Binder substitutions against ATP synthase subunit delta

The target is ATP synthase subunit delta from Pseudomonadota.

Target sequence: MAELKTVARPYAKAVFEVAREQGHIVEWADMLNVLASVTVEPKLKKALGNPAFSAEEKANALADVCAEVTTEQGKAFLLALAVNKRLSLLPAISELFLQFKLNFEKAVNVQFTSAFELTAEQTQALAASLAKKLDRTVNLTSETDASLIGGVVIRTGDLIIDGSVRGKLAKLAEAINS

Starting binder: MKELFRNWRKVRNILKAKYEAEGKDNPEIRAELRGQAQIMLRFYKTDAEPKIQSEEERREFEEVVREFEELIELMQ

The two are predicted to dock like this:
Amino acid sequence: MAELKTVARPYAKAVFEVAREQGHIVEWADMLNVLASVTVEPKLKKALGNPAFSAEEKANALADVCAEVTTEQGKAFLLALAVNKRLSLLPAISELFLQFKLNFEKAVNVQFTSAFELTAEQTQALAASLAKKLDRTVNLTSETDASLIGGVVIRTGDLIIDGSVRGKLAKLAEAINS
Amino acid sequence: MKELFRNWRKVRNILKAKYEAEGKDNPEIRAELRGQAQIMLRFYKTDAEPKIQSEEERREFEEVVREFEELIELMQ
């Protein structure tokens, strides 16, 4: 069971990266969930393990049962799993994919406090820079606190970074992406 | 590892057969198959590269990569 997740993780990560690059994360998540649910049915699990069927036949049969959600790229993914005798990994793949999806879709709320008010232009530039560096959607709010005198406070979730903006952005990127 | 490389070549050969049968004269099918081949190459690298334990396996790994890349180029 831990072994299944270890073997499944590279597949789940690879398909998540594909889905993210395409902008089709929700579509892939739904497809994988339906495919995974079908593969755990006892009769189908036995049929998918039957050596009398070719890998292509197994992939097509599963895709046909789930035709409402299965794309041509999903069929190709099923073929790769079937040829490698890893269709049984689909439940673990779907679970890991959903975990990657939840982590990706959580917007990073960043609170930026400085001694002086940022212009809208400066705020937008900072949000864009953070989004690029963090590879995430950034919801930036800025506040002014004259008592800081110099430096900034950056707050995201339970993480608080106090100090120079340059150094703290690097530390923030490490904390979020680790 | 020999069986892993054989299985991924089988995936590649199935895609090539689909290209030969349906993709040569149909640009939309060709583009779709090319996308599938690019995705399969990514999956192959993710599956195989961490399992390499010898220089012989490294050479065969790279050869299969080139075989996928040639297929992708053929489709464009």
């Amino acid at each position: 069971m831990a072994e299944l997740k270890t073997v499944a993780r590279p597949y789940a990560k690879a398909v998540f990266e594909v889905a993210r690059e395409q902008g089709h994360i929700v579509e892939w998540a739904d497809m994988l969930n339906v495919l995974a649910s079908v593969t755990v049915e006892p009769k189908l699990k036995k049929a998918l393990g039957n050596p009398a069927f070719s890998a292509e036949e197994k992939a097509n049969a599963l895709a046909d049962v789930c035709a409402e959600v299965t794309t041509e790229q999903g069929k190709a993914f099923l073929l790769a799993l079937a040829v490698n005798k890893r269709l049984s990994l689909l439940p673990a793949i779907s679970e890991l994919f959903l975990q990657f999806k939840l982590n990706f879709e959580k917007a990073v709320n960043v609170q930026f406090t400085s001694a002086f008010e940022l212009t809208a232009e400066q705020t937008q530039a900072l949000a864009a820079s953070l989004a690029k560096k963090l590879d995430r959607t950034v919801n930036l709010t800025s506040e002014t606190d004259a008592s800081l005198i110099g430096g900034v406070v950056i707050r995201t979730g339970d993480l608080i970074i106090d100090g120079s903006v340059r150094g703290k952005l690097a530390k923030l990127a490490e904390a979020i992406n680790s | 590892m020999k069986e892993l490389f054989r299985n991924w070549r089988k995936v590649r050969n199935i895609l090539k057969a689909k290209y030969e049968a349906e993709g040569k004269d149909n640009p939309e099918i060709r583009a779709e198959l090319r996308g599938q081949a690019q995705i399969m190459l990514r999956f192959y690298k993710t599956d195989a590269e961490p399992k390499i334990q010898s220089e012989e396996e490294r050479r065969e790994f790279e050869e299969v990569v080139r075989e996928f890349e040639e297929l992708i180029e053929l489709m464009q």

All structures and binding outcomes here are predictions, untested by experiment.

Q: Is D47E in the binder harmful or helpful?

A: Neither, apparently: predicted binding is about the same. In the binder's second helix, E47 touches and hydrogen-bonds to target Y11 as D47 does, suggesting room for a longer acid. Binder M40 loses contact with target A80. The starting design remains the baseline.

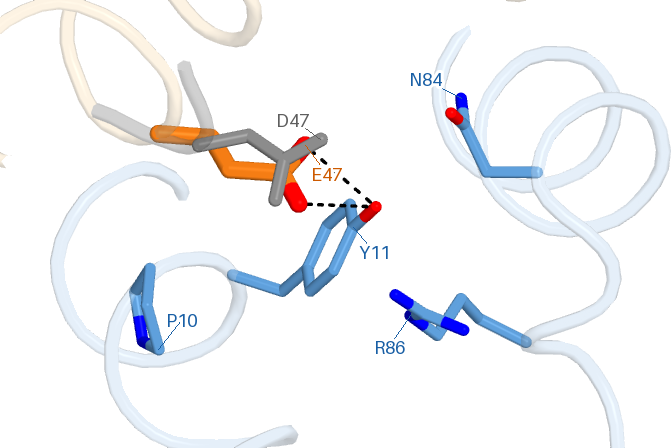
D47E, with the old side chain gray, the new one orange, and target P10, Y11, N84 and R86 blue. In every panel, a dashed line is a polar contact in that particular model; only those that persist from model to model count as bonds in the text.

Q: What is the net effect of I39L on binding?

A: A predicted gain. Either side chain rests against target V18 and Q73 from the second helix, so the contacts alone do not explain it. Leucine branches farther from the backbone and generally suits helices better, which may help. I39L joins the baseline.

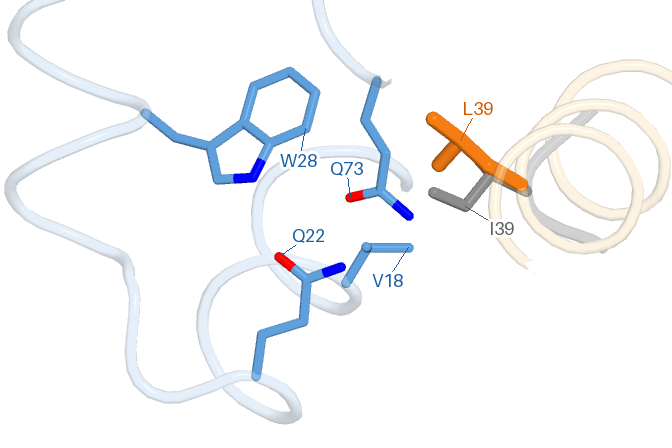
I39L beside target V18, Q22, W28 and Q73.

Q: Does V11W+D47M reduce affinity?

A: Yes, predicted affinity falls steeply, and the baseline stands. Binder V11, in the first helix, meets target V83, while binder D47 hydrogen-bonds to target Y11 and forms a salt bridge with target R86. The candidate cannot be placed reliably. Tryptophan's bulk, the missing acid or both could be responsible.

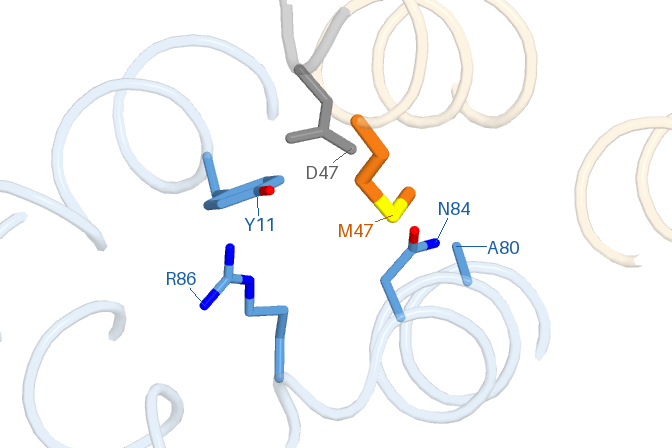
D47M with target Y11, A80, N84 and R86.

Q: What is the call on W8V+M40F: keep, cut or indifferent?

A: Cut; modelled binding is far worse. In the baseline, first-helix W8 lies against target A80 and N84, and second-helix M40 against target A76 and A80. The candidate's contacts are uncertain, but valine may leave a gap, and a rigid phenyl ring may crowd the target helix.

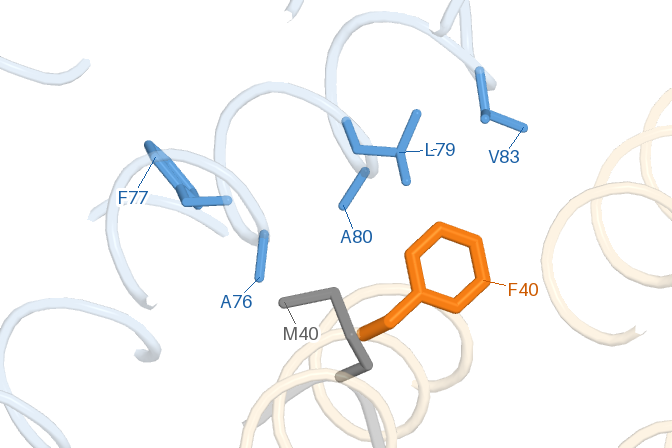
M40F with target A76, F77, L79, A80 and V83.

Q: True or false: E32I+M40V and the baseline bind about equally?

A: False; the candidate is predicted to bind far better and becomes the baseline. Second-helix position 32 still touches target E72, but no longer sets one acid against another. V40 only grazes target A76, where methionine meets both A76 and A80, and binder V11 gains target L79. Less repulsion or a closer fit could explain the gain; neither substitution is tested alone.

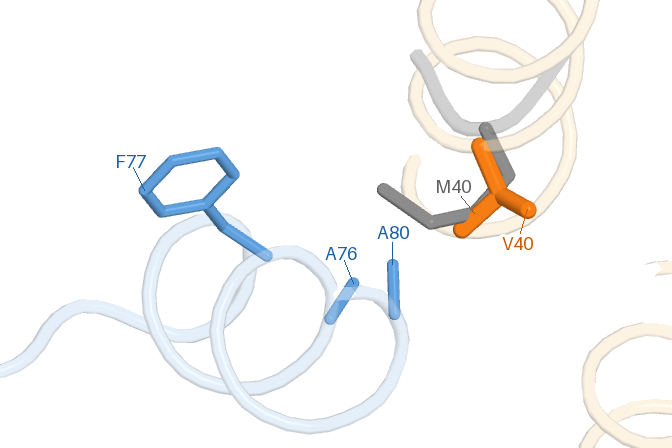
M40V near target A76, F77 and A80.

Q: How would binding shift with E3Q+V11F?

A: It is expected to weaken greatly, so neither is kept. First-helix E3 only brushes target K85, whereas binder V11 nestles against target L79 and V83. No dependable arrangement emerges for the candidate. Crowding by phenylalanine is plausible, though losing an acid near the target's lysine may also matter.

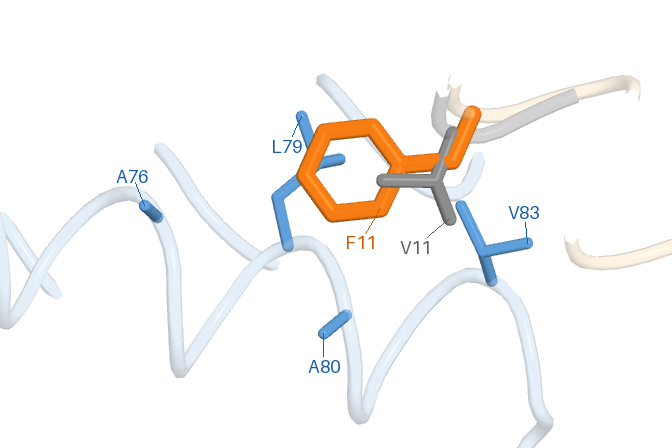
V11F with target A76, L79, A80 and V83.

Q: Is N7D+W8Y harmful or helpful?

A: Very harmful, by prediction, and the baseline stays. First-helix position 7 keeps touching target V83, but now puts a charge beside that nonpolar side chain. Y8 retains target N84 and loses A80, perhaps because its ring is smaller. Binder D47 also trades its salt bridge with target R86 for a hydrogen bond to target Y11. Either substitution could be costly.

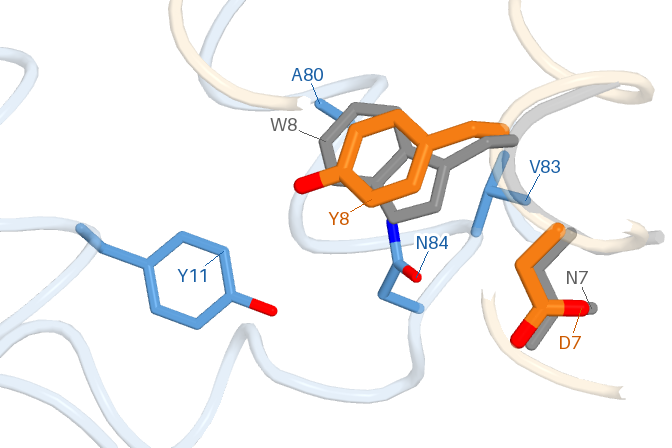
N7D+W8Y beside target Y11, A80, V83 and N84.

Q: What is the net effect of giving the baseline K10L+D47R?

A: A large predicted loss, so the pair is dropped. First-helix K10 originally leans on target V83, and binder D47 meets target Y11 while pairing with R86. Arginine at 47 might repel that target arginine, but the candidate's placement is unresolved and K10L may contribute.

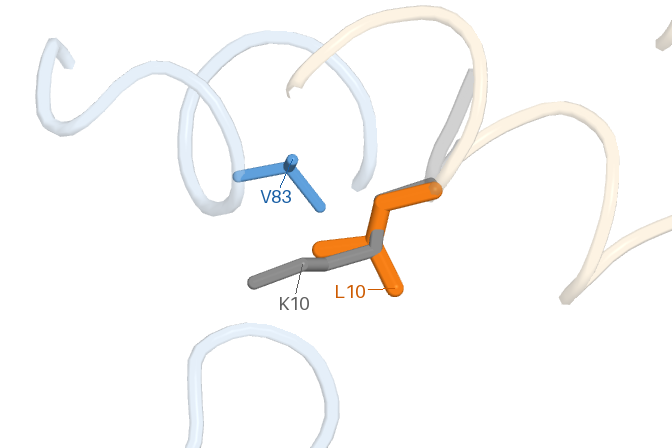
K10L near target V83, with the candidate laid onto the earlier design's pose.

Q: Does Q36Y+D47A reduce affinity?

A: Yes, computed affinity drops sharply, leaving the baseline unchanged. Second-helix Q36 touches target E72 and A76 and hydrogen-bonds to the E72 backbone. Tyrosine may be unable to reproduce that bond, and alanine cannot replace D47's charge pairing with target R86. Without a trustworthy model of this complex, both explanations remain tentative.

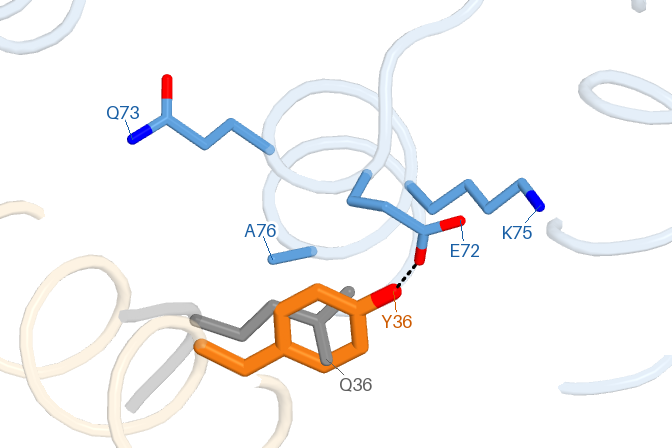
Q36Y with target E72, Q73, K75 and A76.

Q: Keep, cut or indifferent on V11H+D47Q?

A: Cut; predicted binding worsens greatly. H11 touches target L79 and A80 instead of L79 and V83, and binder K10 also loses target V83. Q47 stays against target Y11 without the salt bridge to R86. A polar ring may suit this nonpolar patch poorly, and neutralizing position 47 may add to the cost.

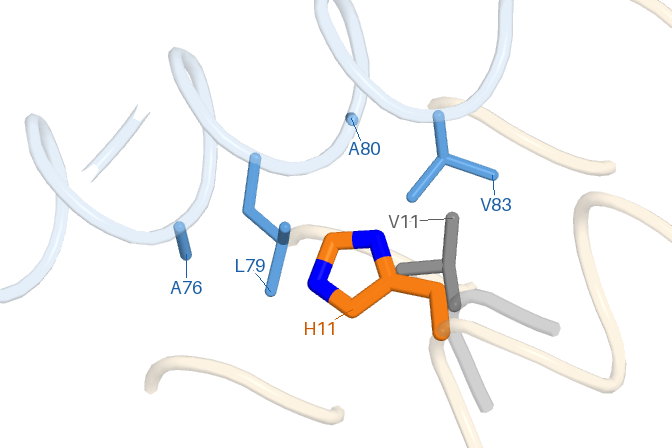
V11H among target A76, L79, A80 and V83.

Q: True or false: I14H+T46I binds about as well as the baseline?

A: False; it is modelled as far worse and is set aside. First-helix H14 keeps isoleucine's contact with target L79 and adds E56. Second-helix I46 meets target P10 and A14, just as threonine does. These contacts offer no clear reason for the loss.

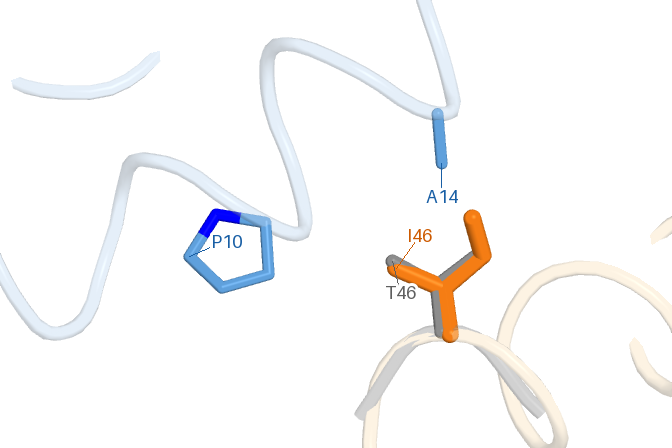
T46I beside target P10 and A14.

Q: How would binding shift if the binder took on N7E+D47W?

A: It would weaken considerably, the prediction says, so the baseline holds. Position 7 moves from target V83 to N84. W47 lies against target P10 and Y11 but gives up the salt bridge to R86, and binder Q36 loses its packing against target E72. The larger ring apparently does not make up for these changes, though the two substitutions cannot be separated.

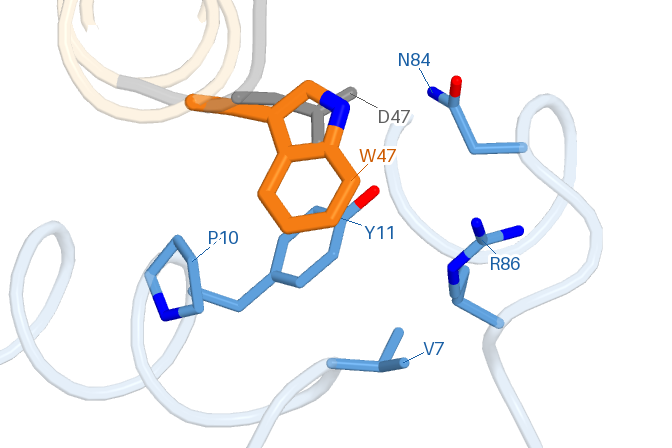
D47W with target V7, P10, Y11, N84 and R86.

Q: Is I32Y+F43M harmful or helpful?

A: Helpful, apparently: predicted binding improves, and both enter the baseline. Y32 keeps the contact with target E72. In the second helix, F43 meets target A14, V15 and F77; M43 gives up V15 but adds Y11 and A80, perhaps because a flexible chain follows this surface better. Binder W8 gains target Y11, binder V11 gains target A80, and the backbone of binder G35 hydrogen-bonds to target Q73. Binder D47 loses its salt bridge to target R86, so that bridge seems dispensable here. Neither substitution can claim the gain alone.

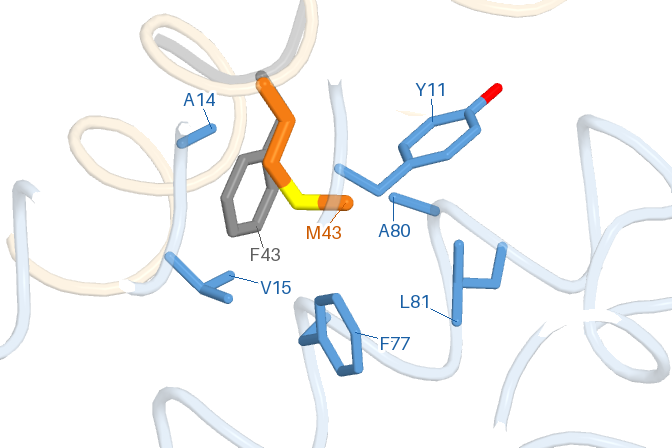
F43M among target Y11, A14, V15, F77, A80 and L81.

Q: What is the net effect of L39S+R42Q?

A: A large loss in predicted binding, so neither is retained. L39 now sits among target V15, V18, W28, Q73 and F77, whereas serine offers only a hydrogen bond to Q73. Second-helix R42 lies along target A14 and V18 and forms a salt bridge with E21; glutamine merely skims A14. Binder G35 also loses its bond to target Q73, and binder M43 loses target Y11. Lost nonpolar burial and lost charge pairing are both plausible causes.

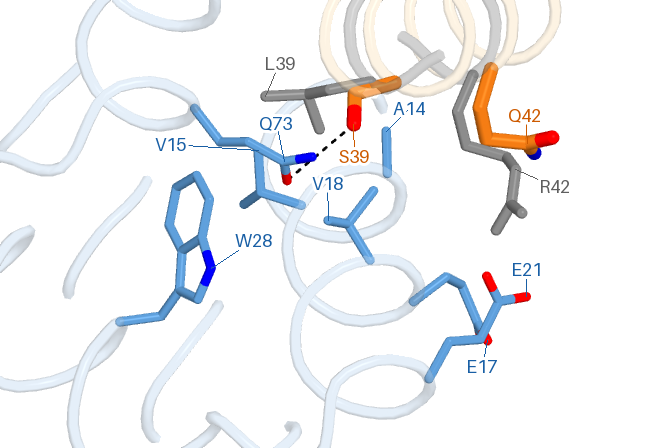
L39S+R42Q with target A14, V15, V18, E21, W28 and Q73.

Q: Does V11F+K18V reduce affinity?

A: Yes, expected affinity is far lower, and the baseline remains. Binder V11 fits against target A80 and V83, while first-helix K18 scarcely reaches target E56. The candidate has no reliable docked position. Crowding at 11 fits every larger residue tried there, although each comes with a second substitution.

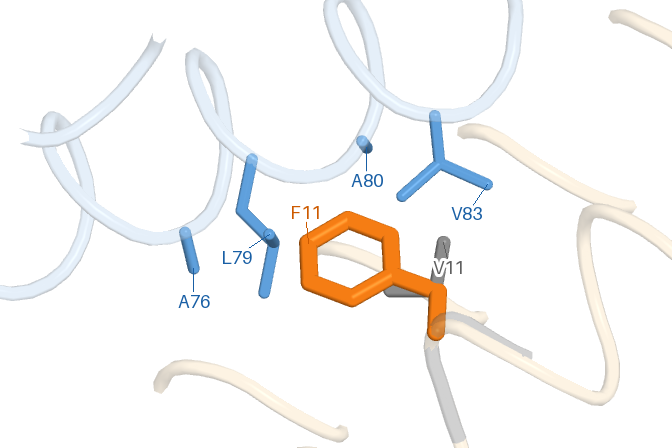
V11F near target A76, L79, A80 and V83, with the candidate laid onto the earlier design's pose.

The best design carries E32Y+I39L+M40V+F43M relative to the start. It is predicted to bind far better than the start, with a confidently modelled interface.

Best binder: MKELFRNWRKVRNILKAKYEAEGKDNPEIRAYLRGQAQLVLRMYKTDAEPKIQSEEERREFEEVVREFEELIELMQ

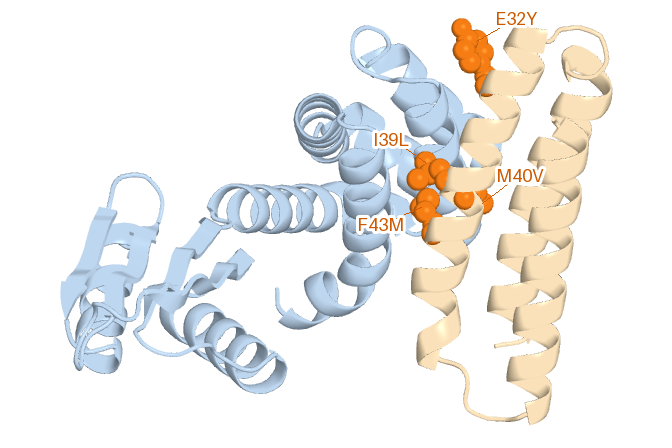
The whole final complex, with the target pale blue, the binder pale orange and side chains that differ from the start as orange spheres.

The predictions favor two binder helices covering a largely nonpolar target surface. On the first, they favor a broad W8 against target Y11, A80 and N84, and a compact V11 against target A80 and V83, flanked by binder N7, K10 and I14. On the second, L39 and M43 supply nonpolar side chains around target F77, with L39 the only improvement tested alone. An uncharged residue at 32, beside target E72, and a small valine at 40 both belong to favorable pairs.

Around this core, the best model pairs binder R42 with target E21 and hydrogen-bonds binder Q36 and G35 to target E72 and Q73, respectively. Position 47, beside target Y11, accepts either acid. Judging from paired substitutions, the predictions argue against bulky rings at 11, smaller residues at 8, acids at 7, removing the acid at 47, and replacing L39 and R42 together with smaller, neutral polar side chains.